The target was a cold-shock protein from Streptomycetaceae.

Target sequence: MSYDNKAEGQVKWFNSEKGFGFIAQDSEPDKPLPDVFVHYSAIIVEPGKYRELVDGQRVRFLITRGQKGLQAEEVEPLSKPVQGAHHRH

Starting nanobody, numbered sequentially along the chain: QVKLQESGGGLVQPGGSLRLSCASSVPLFDLIAVGWYRQAPGKQRELVAGIVNGGFINYADSVKGRFTISRDDAKNTVFLQMNSLTTEDTAVYYCNADLVRNYRPYDYWGQGTQVTVSS

The predicted pose of the binder on its target:
Amino acid sequence: MSYDNKAEGQVKWFNSEKGFGFIAQDSEPDKPLPDVFVHYSAIIVEPGKYRELVDGQRVRFLITRGQKGLQAEEVEPLSKPVQGAHHRH
Amino acid sequence: QVKLQESGGGLVQPGGSLRLSCASSVPLFDLIAVGWYRQAPGKQRELVAGIVNGGFINYADSVKGRFTISRDDAKNTVFLQMNSLTTEDTAVYYCNADLVRNYRPYDYWGQGTQVTVSS
């Protein structure tokens, strides 16, 4: 299967109020990969769930290149999120 | 260190307009997020409008259609155009910015500018 820069990683941190954070990509020990920016609008959620991530959460996502660096799209949580944000999307 | 300085606040009648400015001591391109919060007496501070990663814009529901956030990168300045003001918009307005360094966030606040909407 051809992949459109599909990747997996862990949420490094996510600020639910401001709606953004960074994902640490899975990488081989001798080939470190850059962290990837994520905005809440890129998060895939079931209806009625908040678009938020928590630190350490496993995710699958596409990588695109923006003007300011790598950006995640179609971010799919692979583990259950923890409710804690003041901001709802 | 990022220093933020607000200006443009004041007294205005209901239905009027104001334009707030926030001057940054660093280029806006270096900031992952810039925006405006407000705090009315006895209330919690709330996000009014923000620009994230140079392009994601968010507004509080109470200001959508009336307020517009923008930026001028050449002047290192963020603006909030406020139209159709009501007494409910009376608050101290704060500029806020995030700098990300080594993928860690650091946020900075201005001193605030008073907006008073009164007859």

All structures and binding effects here were computed and would need confirming by experiment.

The N53->W/N96->Y replacements compromised predicted affinity. In the parent, CDR2 residue N53 lay against target F37 and hydrogen-bonded to target Q71, while N96 in CDR3 hydrogen-bonded to target K18. The variant could not be placed reliably, perhaps because large rings fitted poorly where small amides had been.

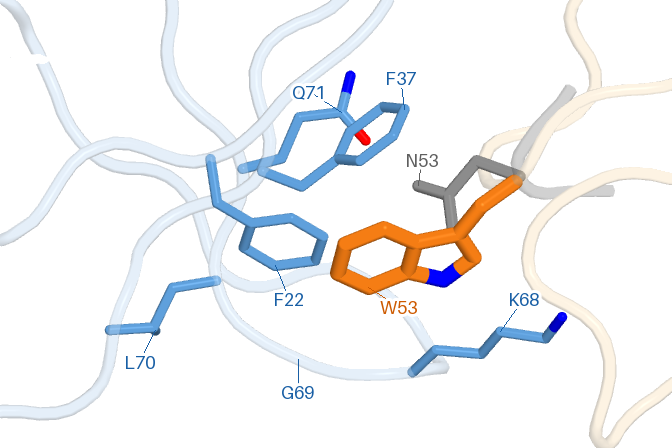
N53->W near target F37, K68 and Q71, with the old side chain gray, the new one orange and target residues blue. Dashes in these pictures mark polar contacts in a single prediction; the text follows the consensus of the predictions, so the two can differ.

With A33->I/N102->W, modelled affinity trailed the parent's by a wide margin. A33 in CDR1 had rested on target F20, and N102 in CDR3 had only grazed target K12. Both replacements added bulk, but without a dependable model neither could be singled out.

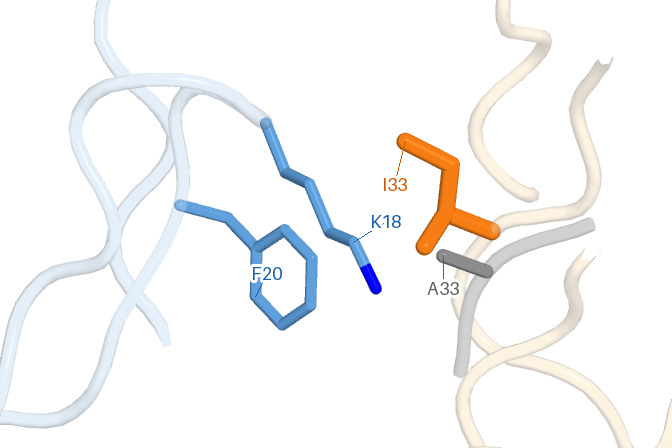
A33->I beside target K18 and F20.

When I32->L/Y103->R was made, predicted recognition deteriorated sharply. I32 in CDR1 had sat on the target's F20 and F37 rings. Y103 in CDR3 had lain against target K12, F22 and D35, with a backbone hydrogen bond to target W13. No convincing complex emerged, and either the reshaped aliphatic side chain or the lost ring could have been responsible.

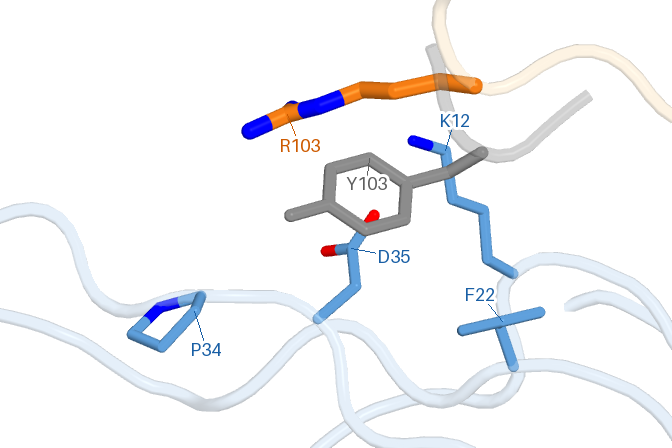
Y103->R among target K12, F22, P34 and D35.

Set against the parent, F29->N/V52->Y scored far worse in the predictions. F29 in CDR1 had leaned on target K68 and made a backbone hydrogen bond to it, while V52 in CDR2 nestled among target F20, F37 and H39. The new binding mode was uncertain, though tyrosine may have been too large for the valine's niche.

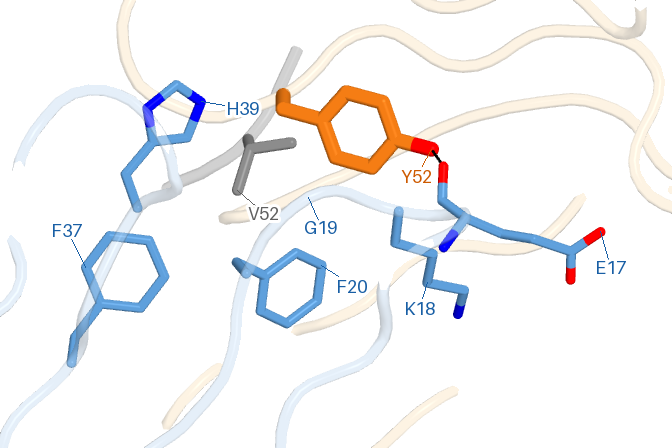
V52->Y near target F20, F37 and H39.

The computed effect of F56->L/D98->W on binding was a large reduction. F56 in CDR2 had covered target F37, H39 and Q71, and D98 in CDR3 had touched target F20 and formed a salt bridge with target K18. The variant gave up a ring at one site and put a bulky one at the other, and it found no trustworthy placement.

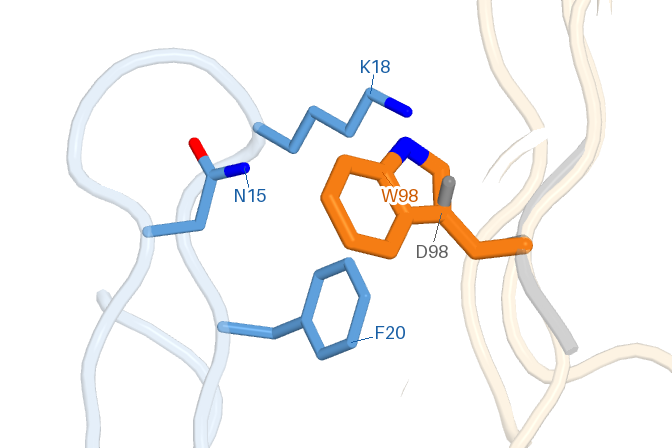
D98->W near target N15, K18 and F20, with the variant laid onto the parent's pose.

The N102->Y/Y103->K replacements left predicted affinity about the same. Y102 made no lasting contact, and K103 only brushed target K12, giving up the tyrosine's interactions. Binder N53 also lost its bond to target Q71, and binder V100 left target F22. New contacts may have compensated: binder N58 hydrogen-bonded to target H39 and the K18 backbone, and binder D107 formed a salt bridge with that lysine. The parent was retained.

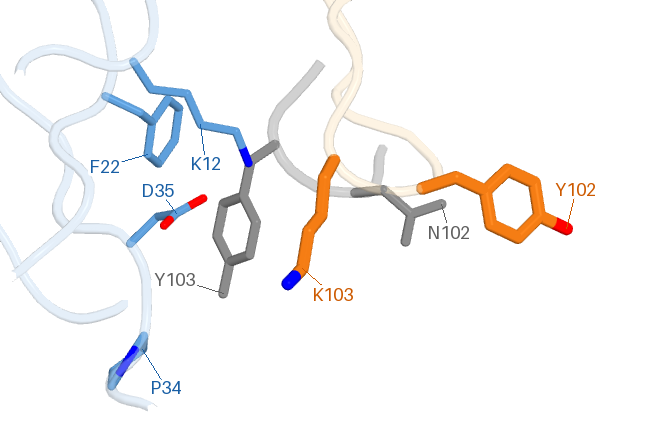
N102->Y/Y103->K near target K12, F22, P34 and D35.

For V52->M, expected affinity fell far below the parent's, and the nanobody could not be positioned with confidence. This single replacement suggested that the niche among target F20, F37 and H39 needed a compact side chain as well as a hydrophobic one, consistent with the earlier tyrosine variant.

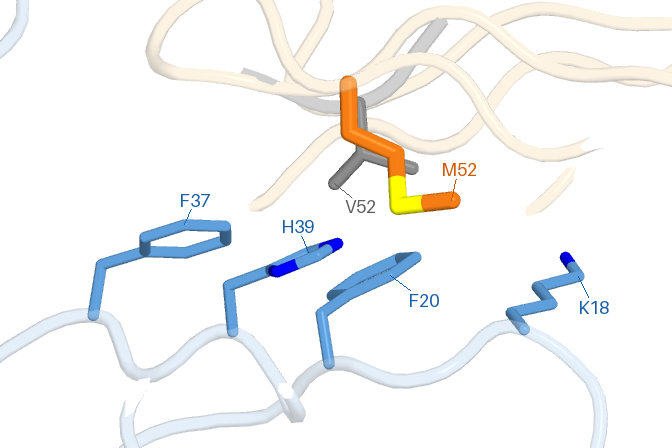
V52->M beside target K18, F20, F37 and H39.

Once N53->T/P105->V was introduced, modelled recognition declined steeply, leaving no credible pose. Threonine may have been too short to reproduce N53's bond to target Q71. Valine removed a proline that lay on target W13 and probably stiffened CDR3. Their separate costs remained unknown.

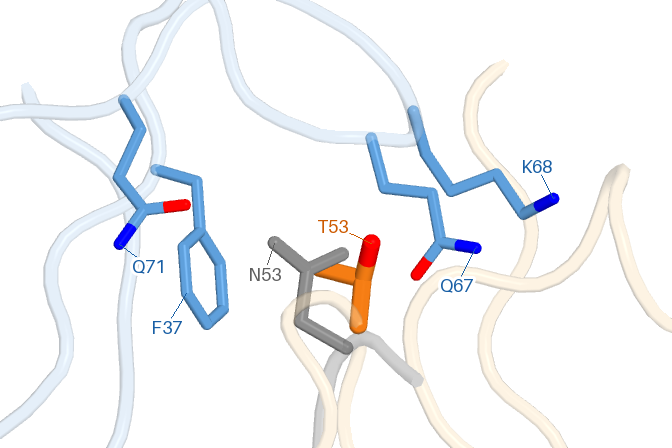
N53->T near target F37, Q67, K68 and Q71.

Compared with the parent, G55->V came out far better in the predictions and became the new parent. Neither glycine nor valine at this CDR2 position touched the target consistently, and neighbouring binder F56 lost its contact with target Q71, so the contacts did not explain the gain. Valine may have restricted the loop to a useful conformation.

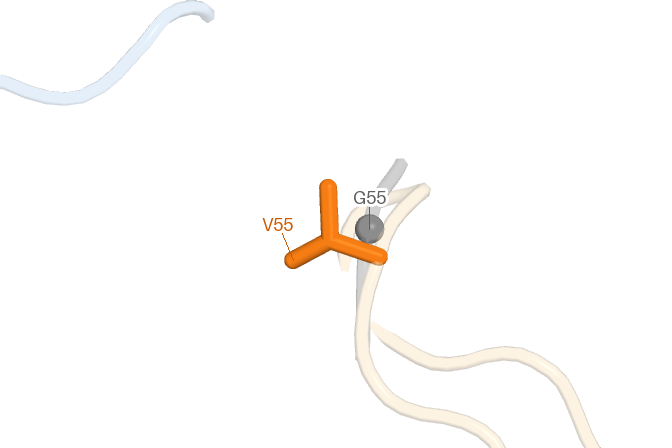
G55->V, with no target residue close enough to be drawn.

The effect of F29->V/Y103->L was a large drop in computed binding. Both positions kept their backbone hydrogen bonds, but V29 no longer packed against target K68, and L103 retained target D35 while losing target F22 and P34. Binder F56 regained target Q71, whereas binder V100 slipped off target F22 and framework Y37 lost a hydrogen bond to target E17. Uncovering the F22 ring plausibly contributed.

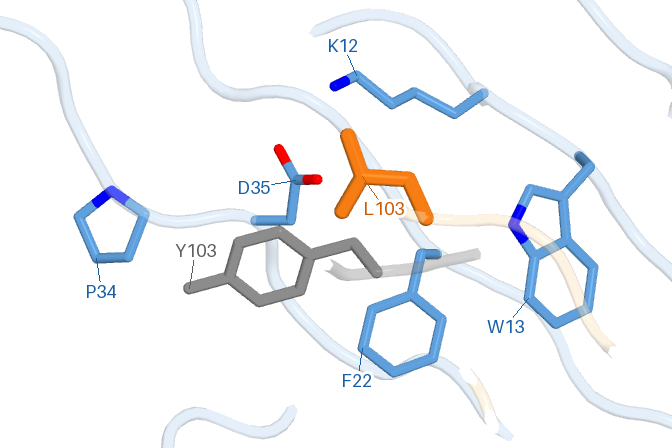
Y103->L among target K12, W13, F22, P34 and D35.

The Y103->N replacement weakened predicted affinity. Asparagine lay against target K12, without the backbone bond to target W13 or the packing against target F22, P34 and D35. The broad tyrosine ring appeared useful here, although the earlier lysine variant suggested that its loss could be offset elsewhere.

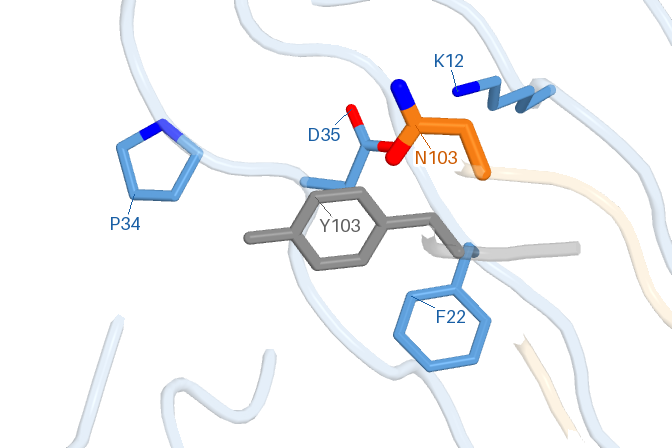
Y103->N near target K12, F22, P34 and D35.

With L31->F/F56->Y, modelled affinity roughly equalled that of the parent, which was kept. Position 31 in CDR1 bonded to target K68 through the backbone with either side chain. Y56 stayed on target H39 and gained a hydrogen bond to target Q71, but left target F37, while binder D98 lost touch with target F20. These changes may have cancelled out.

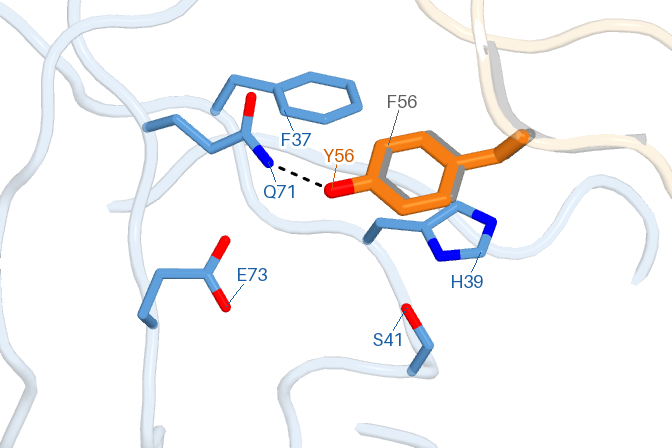
F56->Y near target F37, H39 and Q71.

When N58->Q was made, predicted recognition continued essentially unaltered. This CDR2 asparagine had just reached target Y40, and the longer glutamine also skimmed target E17 and K18, while binder F56 recovered its contact with target Q71. Such glancing contacts apparently added little, and the replacement was not carried forward.

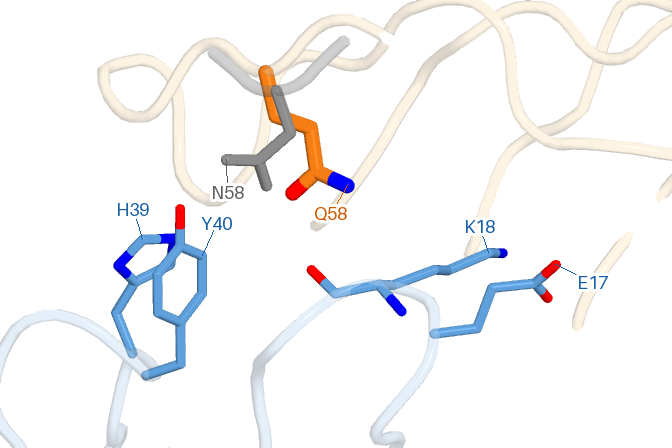
N58->Q near target E17, K18, H39 and Y40.

Relative to the parent, I32->Y/F56->Y was predicted to bind better, and both replacements were adopted. Y32 kept the isoleucine's contacts with target F20 and F37 and extended to target F22 and K68, as a broad ring can on an aromatic surface. Y56 held target F37 and H39 and hydrogen-bonded to target Q71, while binder N53 lost its own bond to that glutamine. Binder R104 came close to the like-charged target K12. The earlier neutral variant containing Y56 hinted that Y32 mattered, but neither replacement was tested alone.

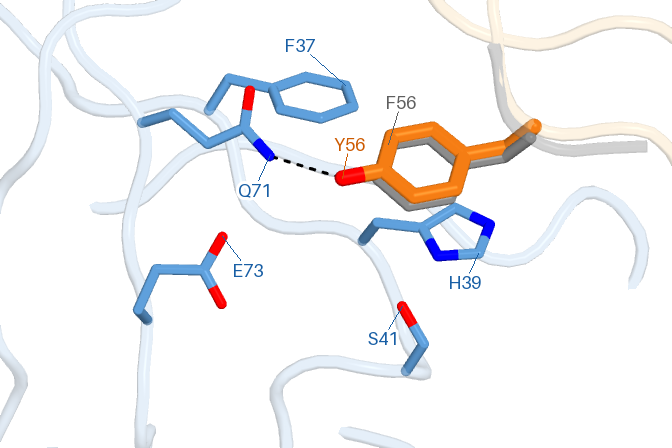
F56->Y beside target F37, H39 and Q71.

The computed effect of D98->V on binding was neutral, so aspartate stayed. Valine still packed against target K18 and F20 but could not form the salt bridge. Instead, that lysine paired with binder D107 and hydrogen-bonded to binder Y37, and binder R104 moved away from target K12. The lysine seemed able to accept alternative partners.

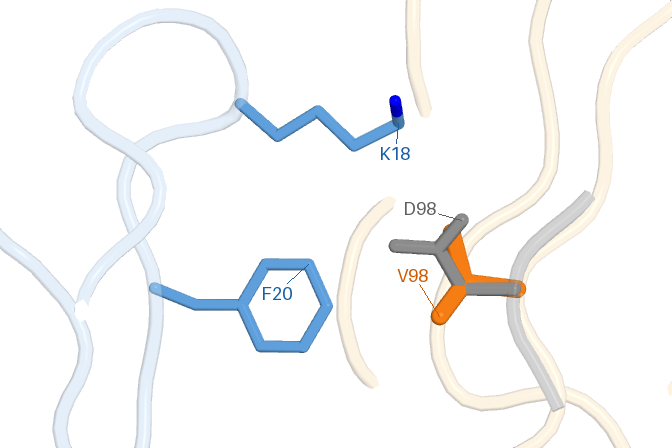
D98->V beside target K18 and F20.

The F29->S/A33->F replacements boosted predicted affinity and gave the next parent. S29 preserved the backbone bond to target K68 without the former ring packing. F33 touched target K18 as well as F20, and binder R104 now packed against target K12. A flat ring may have suited the lysine's aliphatic stem and the adjacent phenylalanine in a way that branched isoleucine had not, though the paired replacements left this unproven.

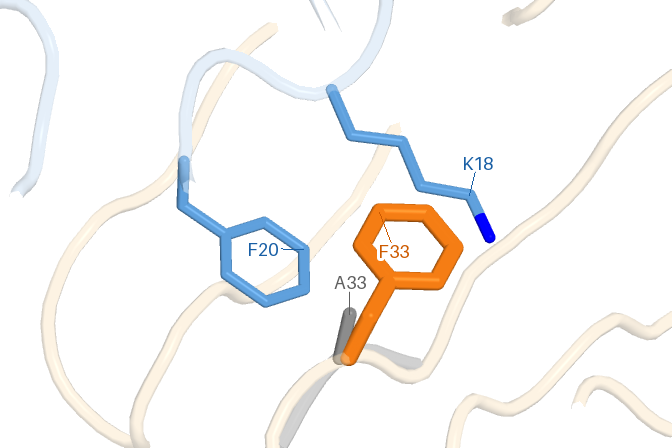
A33->F beside target K18 and F20.

For Y32->N/F33->D, expected affinity lagged far behind the parent's, and no reliable complex was obtained. The two rings had together covered target K18, F20, F22, F37 and K68. Small polar side chains probably covered this largely hydrophobic surface poorly, even with aspartate's potential to pair with a lysine.

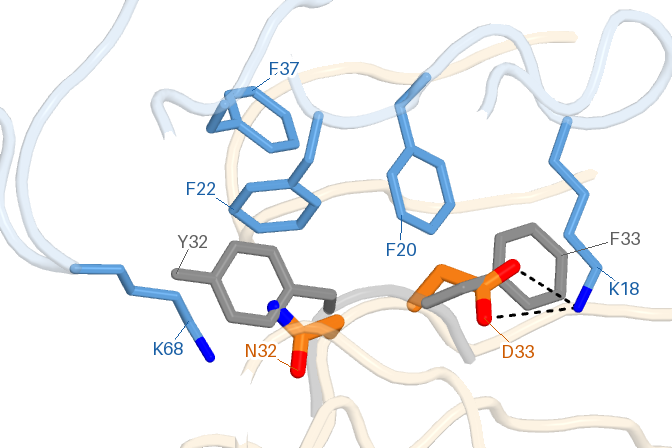
Y32->N/F33->D near target K18, F20, F22, F37 and K68.

The best design overall carried F29->S/I32->Y/A33->F/G55->V/F56->Y. It had a confidently modelled interface and was predicted to bind far better than the starting nanobody.

Final sequence: QVKLQESGGGLVQPGGSLRLSCASSVPLSDLYFVGWYRQAPGKQRELVAGIVNGVYINYADSVKGRFTISRDDAKNTVFLQMNSLTTEDTAVYYCNADLVRNYRPYDYWGQGTQVTVSS

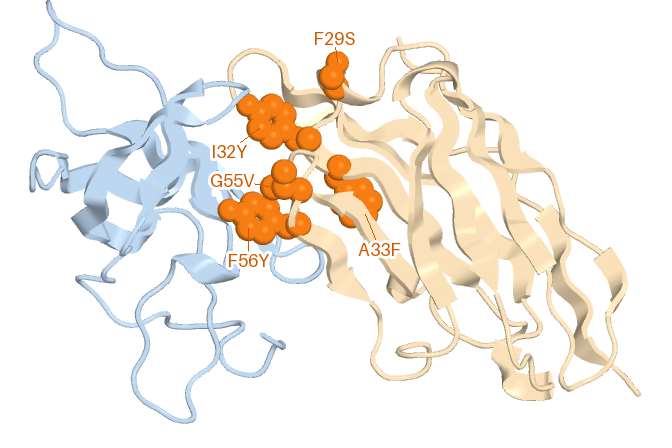
The whole final complex, with the target pale blue, the binder pale orange and side chains differing from the start as orange spheres.

The predictions favored hydrophobic cover over the target's exposed W13, F20, F22, F37 and H39. The binder supplied this with rings at 32, 33, 56 and 103, compact valines at 52 and 100, and proline at 105. Valine was also clearly preferred to glycine at 55, apparently for an indirect reason.

Around that core, the favored design offered hydrogen-bonding partners: binder Y56 for target Q71, N58 for target Y40, and framework Y37 for target E17. Binder N96 and D98 engaged target K18, though the charge at 98 was dispensable. Position 29 held target K68 through the backbone, and serine sufficed there. The predictions argued against longer side chains at 52, against shrinking Y103 without compensating contacts, and against replacing the rings at 32 and 33 together with small polar residues.